# Reading a nanobody interface on a sigma factor, one swap at a time

The target is a sigma-70 family RNA polymerase sigma factor from Sphingomonadaceae, possibly a single domain of it. Its site is mostly helical, with nonpolar Leu72, Val76, Phe100, Val104, Val107 and Ala108 alongside charged residues such as Asp54, Lys79 and Arg101.

Target sequence: MAHHHDVSSCLARFVTRMRDRVSDDICAARIERYLAKSALEDGHPSREAAGETDPGINEAVARMDALTRGILILVVSQKMSVSEVARRFRMSEERVCRHFRRAVEMVAMGREDGSCN

Starting nanobody: QVQLQESGGGLVQAGGSLRLSCAASGSIFSSNIMGWYRQAPGKQRELVAVILDDLTLYADSVKGRFTISRDNAKNTVYLQMDSLRPEDTAVYYCNALNFLSTRFDYWGQGTQVTVSS

In silico complex, binder last:
């Protein structure tokens, strides 16, 4: 028998998850726009970025949410500091670090796949 | 063939210091995010610190006490551990992550750090 508190807790958790997803999508879109603009200004085709991708990298990266993947690319490929990512894409340094740590953990230890029993 | 080799572990009293070293082949070292991870008995392996160029990241539990650094001439990554506590007792592993290849299996064999109270 469900109590009122159990229902409220589920709804609060759901609303928080939806809000976080929307915020992540906005930041990811900013990063994608930046990366697309940088590719045009560089004029060089990137074999890793343009379409020839290492299958092992794709598999780990494909499991990442878009914001985590975007931050990984900025830090690893674009060599941006945490401060620069935070400033350019209007997020806290803590949030940038959290996503970068998540990306490293997913690749290094196979962590965090939407688990289902 | 050993591709990452840790050294510098041992037994130390609380409040003491140790410096871990991880020697890597040049191709592994230059192409990768280098890092230190640890696993205490009965716990999951956790990230301690990573370094990519000048970017460093630390677990919250070690910030201000541990310092990761690299010597590119020696293809070596260091973890300076100061103000050691008994909860830092673990096997410490060096790791190299390469997001451009199909495999990220470059782990050392581990070095034991034991901090006595």
């Amino acid at each position: 028998m469900a109590h009122h508190h159990d229902v409220s807790s589920c709804l609060a958790r759901f609303v928080t998850r939806m809000r976080d997803r929307v915020s992540d999508d906005i930041c990811a879109a900013r990063i994608e726009r930046y990366l697309a603009k940088s590719a045009l200004e560089d004029g060089h085709p990137s074999r890793e970025a343009a379409g020839e991708t290492d299958p092992g990298i794709n598999e780990a990266v494909a499991r990442m949410d878009a914001l985590t993947r975007g931050i990984l690319i900025l830090v690893v490929s674009q060599k941006m500091s945490v401060s620069e990512v935070a400033r350019r894409f209007r997020m806290s340094e803590e949030r940038v670090c959290r996503h970068f740590r998540r990306a490293v953990e997913m690749v290094a230890m196979g962590r965090e796949d939407g688990s289902c029993n | 063939q050993v591709q990452l080799q840790e050294s510098g572990g041992g037994l130390v009293q609380a409040g003491g210091s140790l410096r871990l070293s991880c020697a890597a082949s040049g191709s592994i070292f230059s192409s990768n995010i280098m890092g230190w991870y640890r696993q205490a008995p009965g716990k999951q392996r956790e990230l301690v610190a990573v370094i990519l160029d000048d970017l460093t990241l630390y677990a919250d539990s070690v910030k201000g006490r541990f310092t990761i650094s690299r010597d590119n001439a020696k293809n070596t990554v260091y973890l300076q551990m100061d103000s050691l506590r008994p909860e830092d007792t673990a096997v410490y592993y060096c790791n190299a992550l390469n997001f451009l290849s199909t495999r990220f299996d470059y782990w050392g064999q581990g070095t034991q750090v034991t901090v006595s109270s």

Nothing here is measured: every structure and every effect on binding is a model's prediction. Numbering runs sequentially along each chain rather than by an antibody scheme. Each mutant carries a swap in the binder and is compared with the incumbent, the best design so far.

## Phe104Thr

Problem: In CDR3, Phe104 grazes target Ile57. Is the Phe104Thr mutant predicted to gain or lose affinity?

Solution: It is predicted to lose it. No reliable pose emerges, which the loss of so faint a contact does not explain.

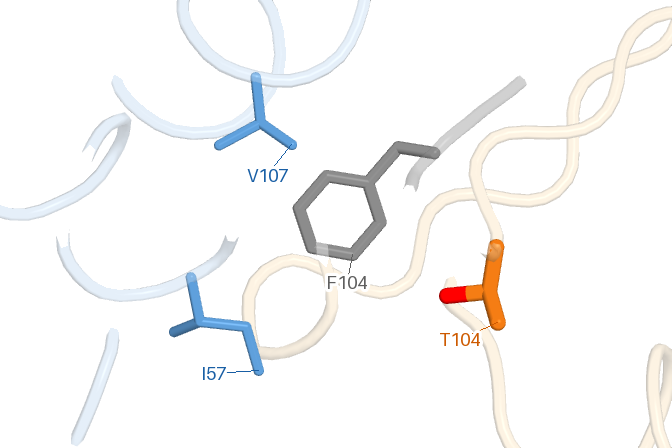
Phe104Thr overlaid on the incumbent's pose near target Ile57 and Val107, with the old side chain gray, the new one orange and target residues blue. These views use one predicted model apiece and draw its polar contacts as dashes; the discussion ignores those that don't recur across predictions.

## Leu52Ile

Problem: Leu52 in CDR2 brushes target Val75 and Val76. Would you predict a stronger or weaker binder from Leu52Ile?

Solution: Weaker, in the model, and its placement becomes uncertain. Isoleucine branches next to the backbone, which may fit poorly here.

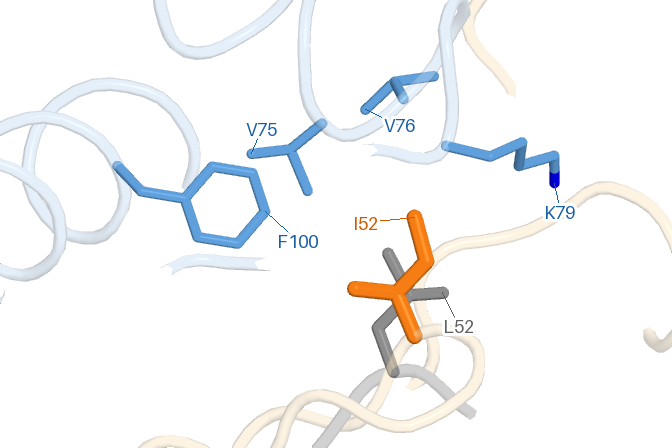
Leu52Ile with target Val75, Val76, Lys79 and Phe100.

## Leu100Tyr

Problem: Leu100 in CDR3 lightly touches target Asp54. Is Leu100Tyr predicted to bind more strongly than the incumbent?

Solution: No, about equally, so leucine stays. Tyrosine skims target Glu52, Thr53, Asp54, Ile57 and Ser77. Binder Leu55 gains packing on target Val82, and binder Thr102 a hydrogen bond to target Asp54, apparently to little effect.

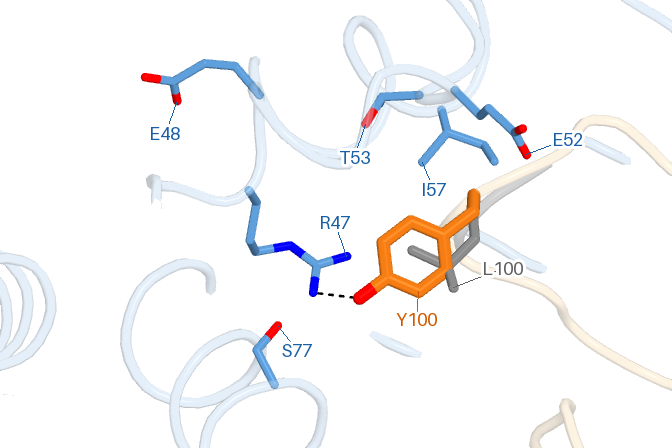
Leu100Tyr with target Arg47, Glu48, Glu52, Thr53, Ile57 and Ser77.

## Ser101Tyr

Problem: Ser101 in CDR3 makes a backbone hydrogen bond to target Asp54. Is Ser101Tyr predicted to gain or lose affinity?

Solution: The model predicts a sharp loss, leaving no dependable pose. A bulky ring may keep the loop from approaching closely enough for that bond.

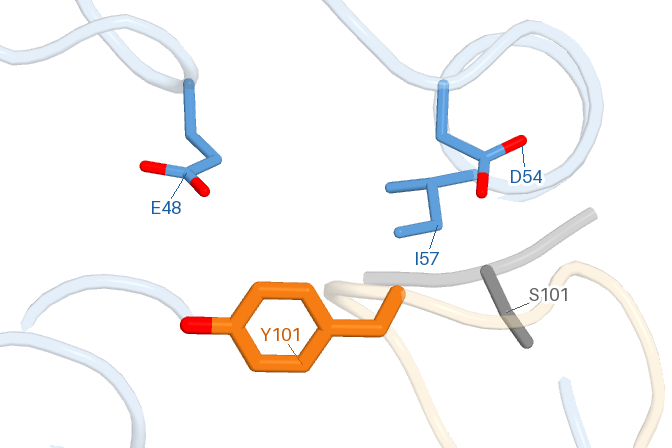
Ser101Tyr overlaid on the incumbent's pose near target Glu48, Asp54 and Ile57.

## Ile33Tyr

Problem: Ile33 in CDR1 just reaches target Val76 and Phe100. With Ile33Tyr, would you expect stronger or weaker binding?

Solution: Much weaker is the prediction, and the model cannot settle on a complex. There is probably too little room for tyrosine against this nonpolar patch.

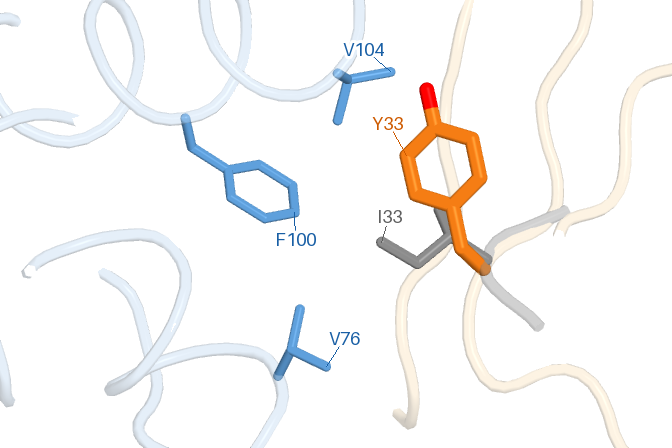
Ile33Tyr overlaid on the incumbent's pose near target Val76, Phe100 and Val104.

## Phe104Asp

Problem: Return to binder Phe104 and its glancing contact with target Ile57. Does Phe104Asp beat the incumbent in predicted affinity?

Solution: No, it is equivalent and is not kept. Aspartate has no lasting target contact, while binder Leu55 picks up target Val82. The ring appears dispensable, leaving threonine's loss unexplained.

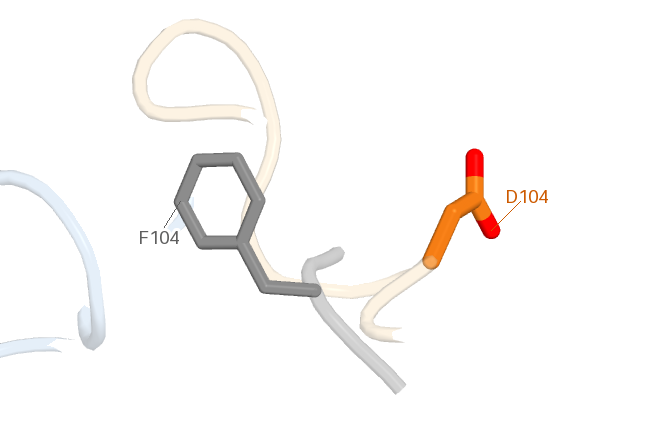
Phe104Asp, with the old binder overlaid on the new pose and no target residue near enough to draw.

## Phe104Tyr

Problem: Phe104Tyr adds a hydroxyl to that same ring beside target Ile57. Is predicted affinity likely to rise or fall?

Solution: Likely neither, and the incumbent stands. Tyrosine also makes no steady contact, and binder Leu55 again meets target Val82. Position 104 seems to do little direct binding.

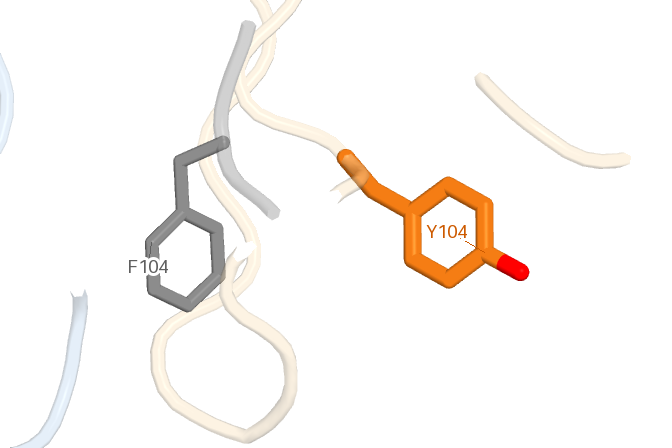
Phe104Tyr, with the old binder overlaid on the new pose and no target residue within drawing range.

## Phe99Tyr

Problem: Phe99 in CDR3 rests against target Leu72, Val76 and Val107. Would you predict Phe99Tyr to be stronger or weaker?

Solution: Far weaker, by the model, with no trustworthy pose. Burying a hydroxyl among three aliphatic side chains probably costs hydrogen bonds to water without replacing them.

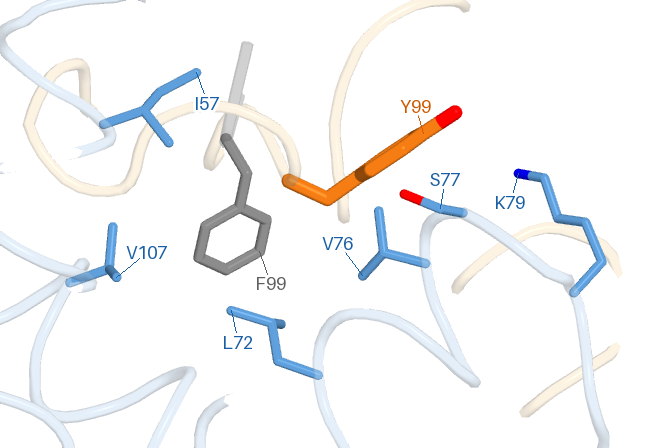
Phe99Tyr overlaid on the incumbent's pose near target Leu72, Val76 and Val107.

## Ile33Val

Problem: Binder Ile33 sits at the edge of target Val76 and Phe100. Is Ile33Val a stronger predicted binder than the incumbent?

Solution: Yes, and it becomes the incumbent. Valine retains only a light touch on target Val76, so added contact is not the reason. Together with the tyrosine result, this suggests a tight space where one carbon fewer eases the fit.

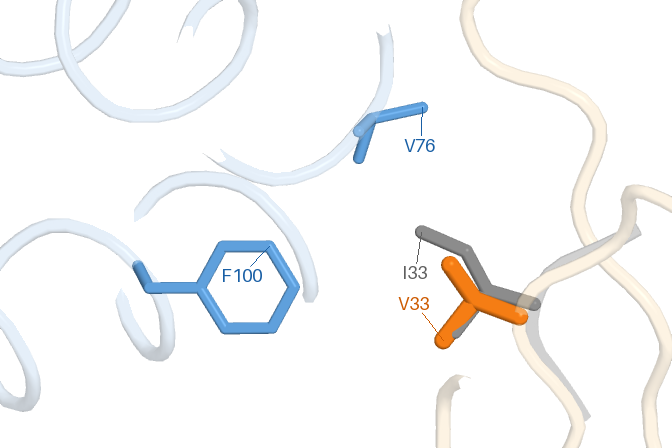
Ile33Val with target Val76 and Phe100.

## Phe99Thr

Problem: Binder Phe99 still lies against target Leu72, Val76 and Val107. Is Phe99Thr expected to gain or lose affinity?

Solution: It is expected to lose a great deal, and no convincing pose remains. Small, polar threonine presumably leaves this hydrophobic pocket underfilled.

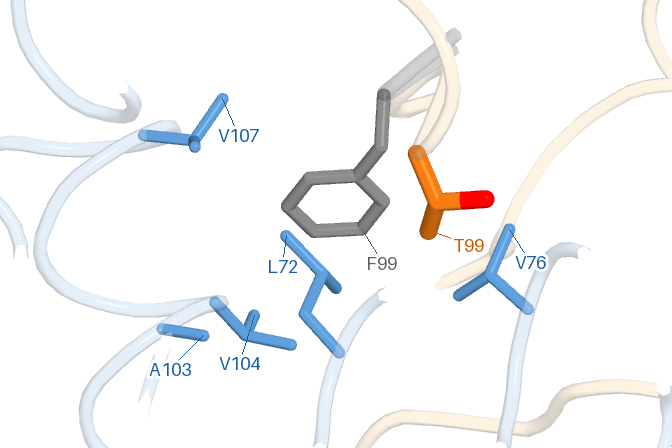
Phe99Thr overlaid on the incumbent's pose near target Leu72, Val76 and Val107.

## Leu100Tyr on the Val33 background

Problem: Binder Leu100 now grazes target Ser77. Would you expect Leu100Tyr to strengthen or weaken binding here?

Solution: Neither; predicted binding is comparable, and leucine remains. Tyrosine packs against target Ala50 and hydrogen-bonds to target Ser77, while binder Ser101 and Thr102 gain hydrogen bonds to target Asp54. Such bonds may merely replace ones to water.

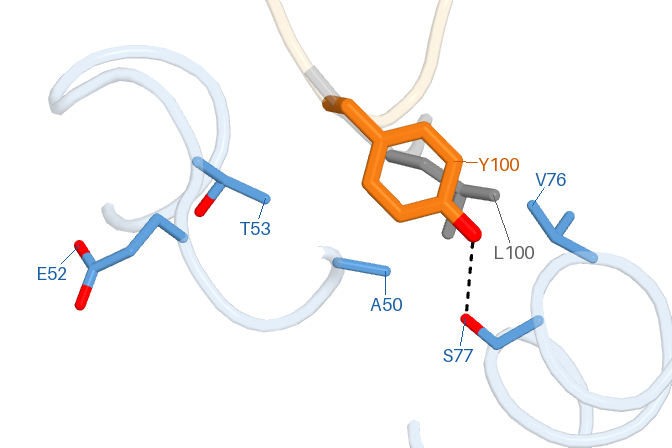
Leu100Tyr with target Ala50, Glu52, Thr53, Val76 and Ser77.

## Leu52Met

Problem: Binder Leu52 has only slight contact with target Val75 and Val76. Is Leu52Met predicted to outbind the incumbent?

Solution: No, they come out level, so the swap is dropped. Methionine settles against target Val75 and Phe100, and binder Leu47 gains target Arg101. Like leucine and unlike isoleucine, it has no branch beside the backbone, which may be why it is tolerated.

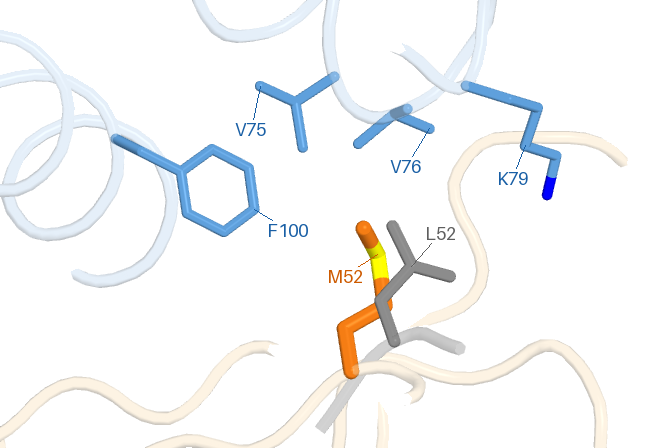
Leu52Met with target Val75, Val76, Lys79 and Phe100.

## Phe99His

Problem: Phe99His puts a different ring against target Leu72, Val76 and Val107. Which way is computed affinity likely to move?

Solution: Steeply down, in the prediction, with no well-defined pose. Histidine is flat but smaller and polar, so a ring alone seems insufficient for this pocket.

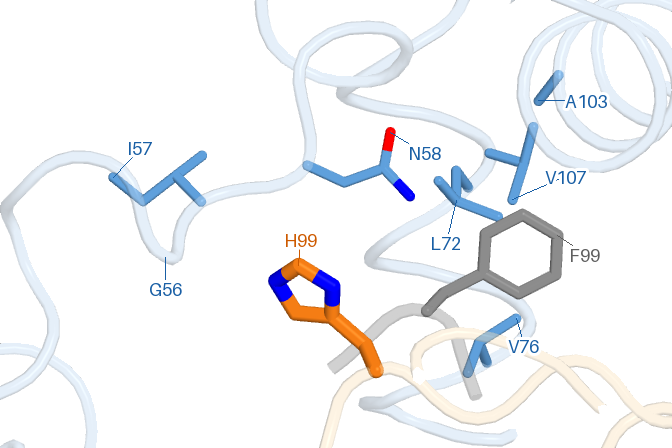
Phe99His overlaid on the incumbent's pose near target Leu72, Val76 and Val107.

## Leu97Ile

Problem: Leu97 in CDR3 packs against target Val107 and Ala108. Would you predict a stronger or weaker binder from Leu97Ile?

Solution: Stronger, in the model, and Ile97 joins Val33 in the incumbent. Its partners are unchanged, so they do not explain the gain. Isoleucine may fit more snugly or steady the strand leading into CDR3.

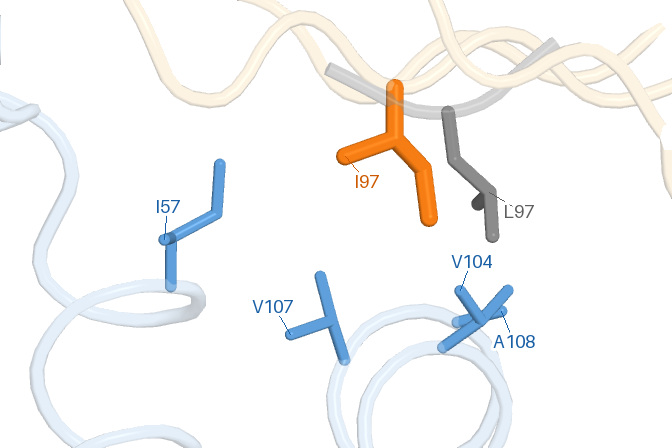
Leu97Ile with target Ile57, Val104, Val107 and Ala108.

## Ile97Ala

Problem: Binder Ile97 now covers target Val107 and Ala108. Does Ile97Ala exceed the incumbent in predicted affinity?

Solution: No, it falls far below, without a credible pose. A lone methyl group probably cannot supply the packing that leucine and isoleucine provide.

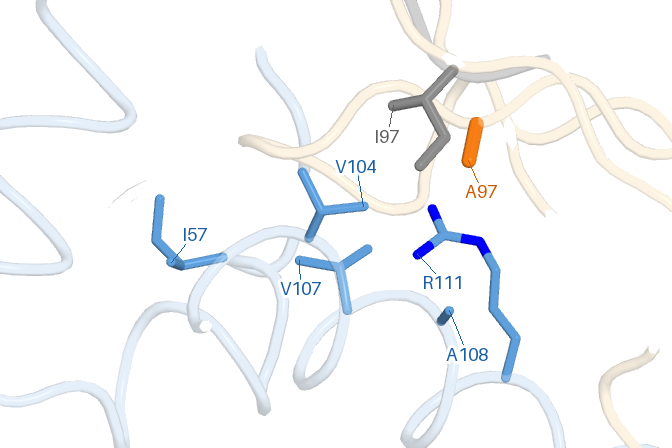
Ile97Ala overlaid on the incumbent's pose near target Val104, Val107 and Ala108.

## Asp105Asn

Problem: Asp105 in CDR3 makes marginal contact with target Val107. Is Asp105Asn predicted to gain or lose affinity?

Solution: It is predicted to gain, and the swap is carried forward. Asparagine packs against target Ile57 and hydrogen-bonds to the backbone of target Val107 and Ala108. Its amide can donate to backbone carbonyls, as a charged aspartate cannot, and losing the charge probably also suits these nonpolar neighbors.

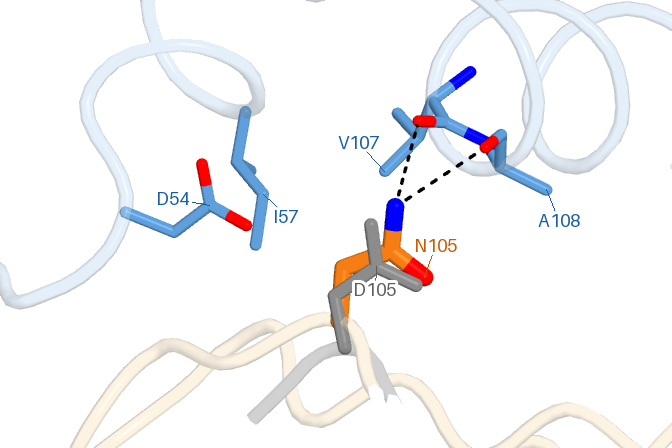
Asp105Asn with target Asp54, Ile57, Val107 and Ala108.

## Phe99Tyr on the Val33/Ile97/Asn105 background

Problem: Binder Phe99 keeps its partners, target Leu72, Val76 and Val107. In this setting, would you expect Phe99Tyr to be stronger or weaker?

Solution: Weaker is again the prediction, though less severely, and phenylalanine stays. This time tyrosine packs against all three residues. The surrounding interface may now hold it in place, but its hydroxyl still seems costly.

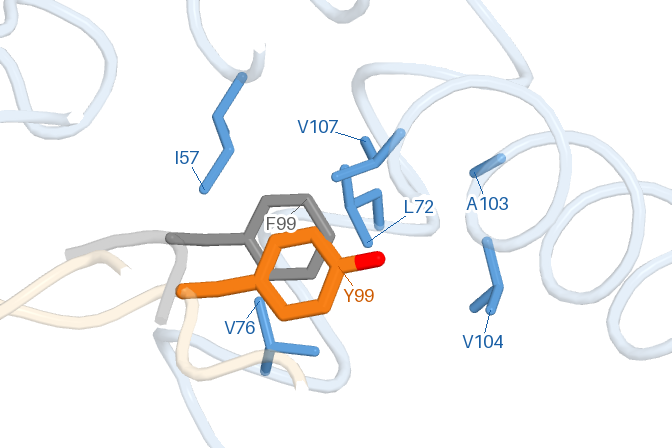
Phe99Tyr with target Ile57, Leu72, Val76, Ala103, Val104 and Val107.

## What this target asks of a binder

The best design is Ile33Val/Leu97Ile/Asp105Asn. It is predicted to bind far better than the starting nanobody, with moderate confidence in the modelled interface.

Final sequence: QVQLQESGGGLVQAGGSLRLSCAASGSIFSSNVMGWYRQAPGKQRELVAVILDDLTLYADSVKGRFTISRDNAKNTVYLQMDSLRPEDTAVYYCNAINFLSTRFNYWGQGTQVTVSS

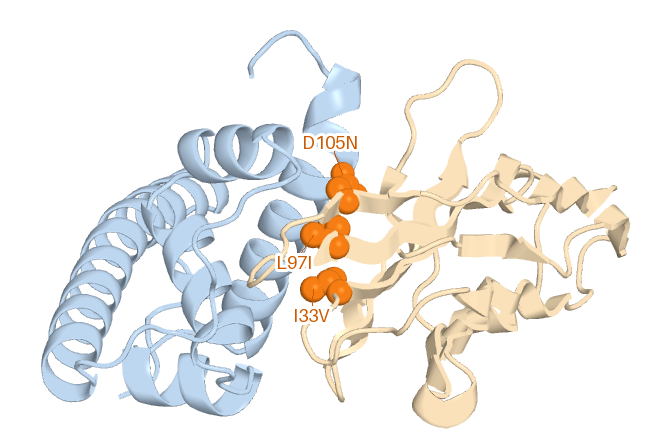
The whole final complex, with the target pale blue, the binder pale orange and side chains that differ from the start as orange spheres.

The predictions favor a closely fitted hydrophobic center. Binder position 99 wants phenylalanine against target Leu72, Val76 and Val107, and position 97 a sizable aliphatic side chain, preferably isoleucine, over target Val107 and Ala108. Small, nonpolar valine suits position 33, where it ends up against target Val104. At 105, a neutral amide that can bond to the target backbone is preferred to aspartate.

Several positions that were never varied support this center in the model. Binder Leu55 and Leu57 pack on target Phe100, Tyr37 and Trp107 cover target Ala108, and Arg45 forms a salt bridge with target Glu112. Binder Tyr58 makes a backbone hydrogen bond to target Arg101, though binder Lys63 brings a like charge close to that arginine.

The predictions argue against polar side chains at binder position 99, tyrosine at 33 or 101, alanine at 97, isoleucine at 52 and threonine at 104. Extra contacts from tyrosine at 100 or methionine at 52 bring no computed gain, so fit and chemistry appear to matter more here than how many residues a side chain touches.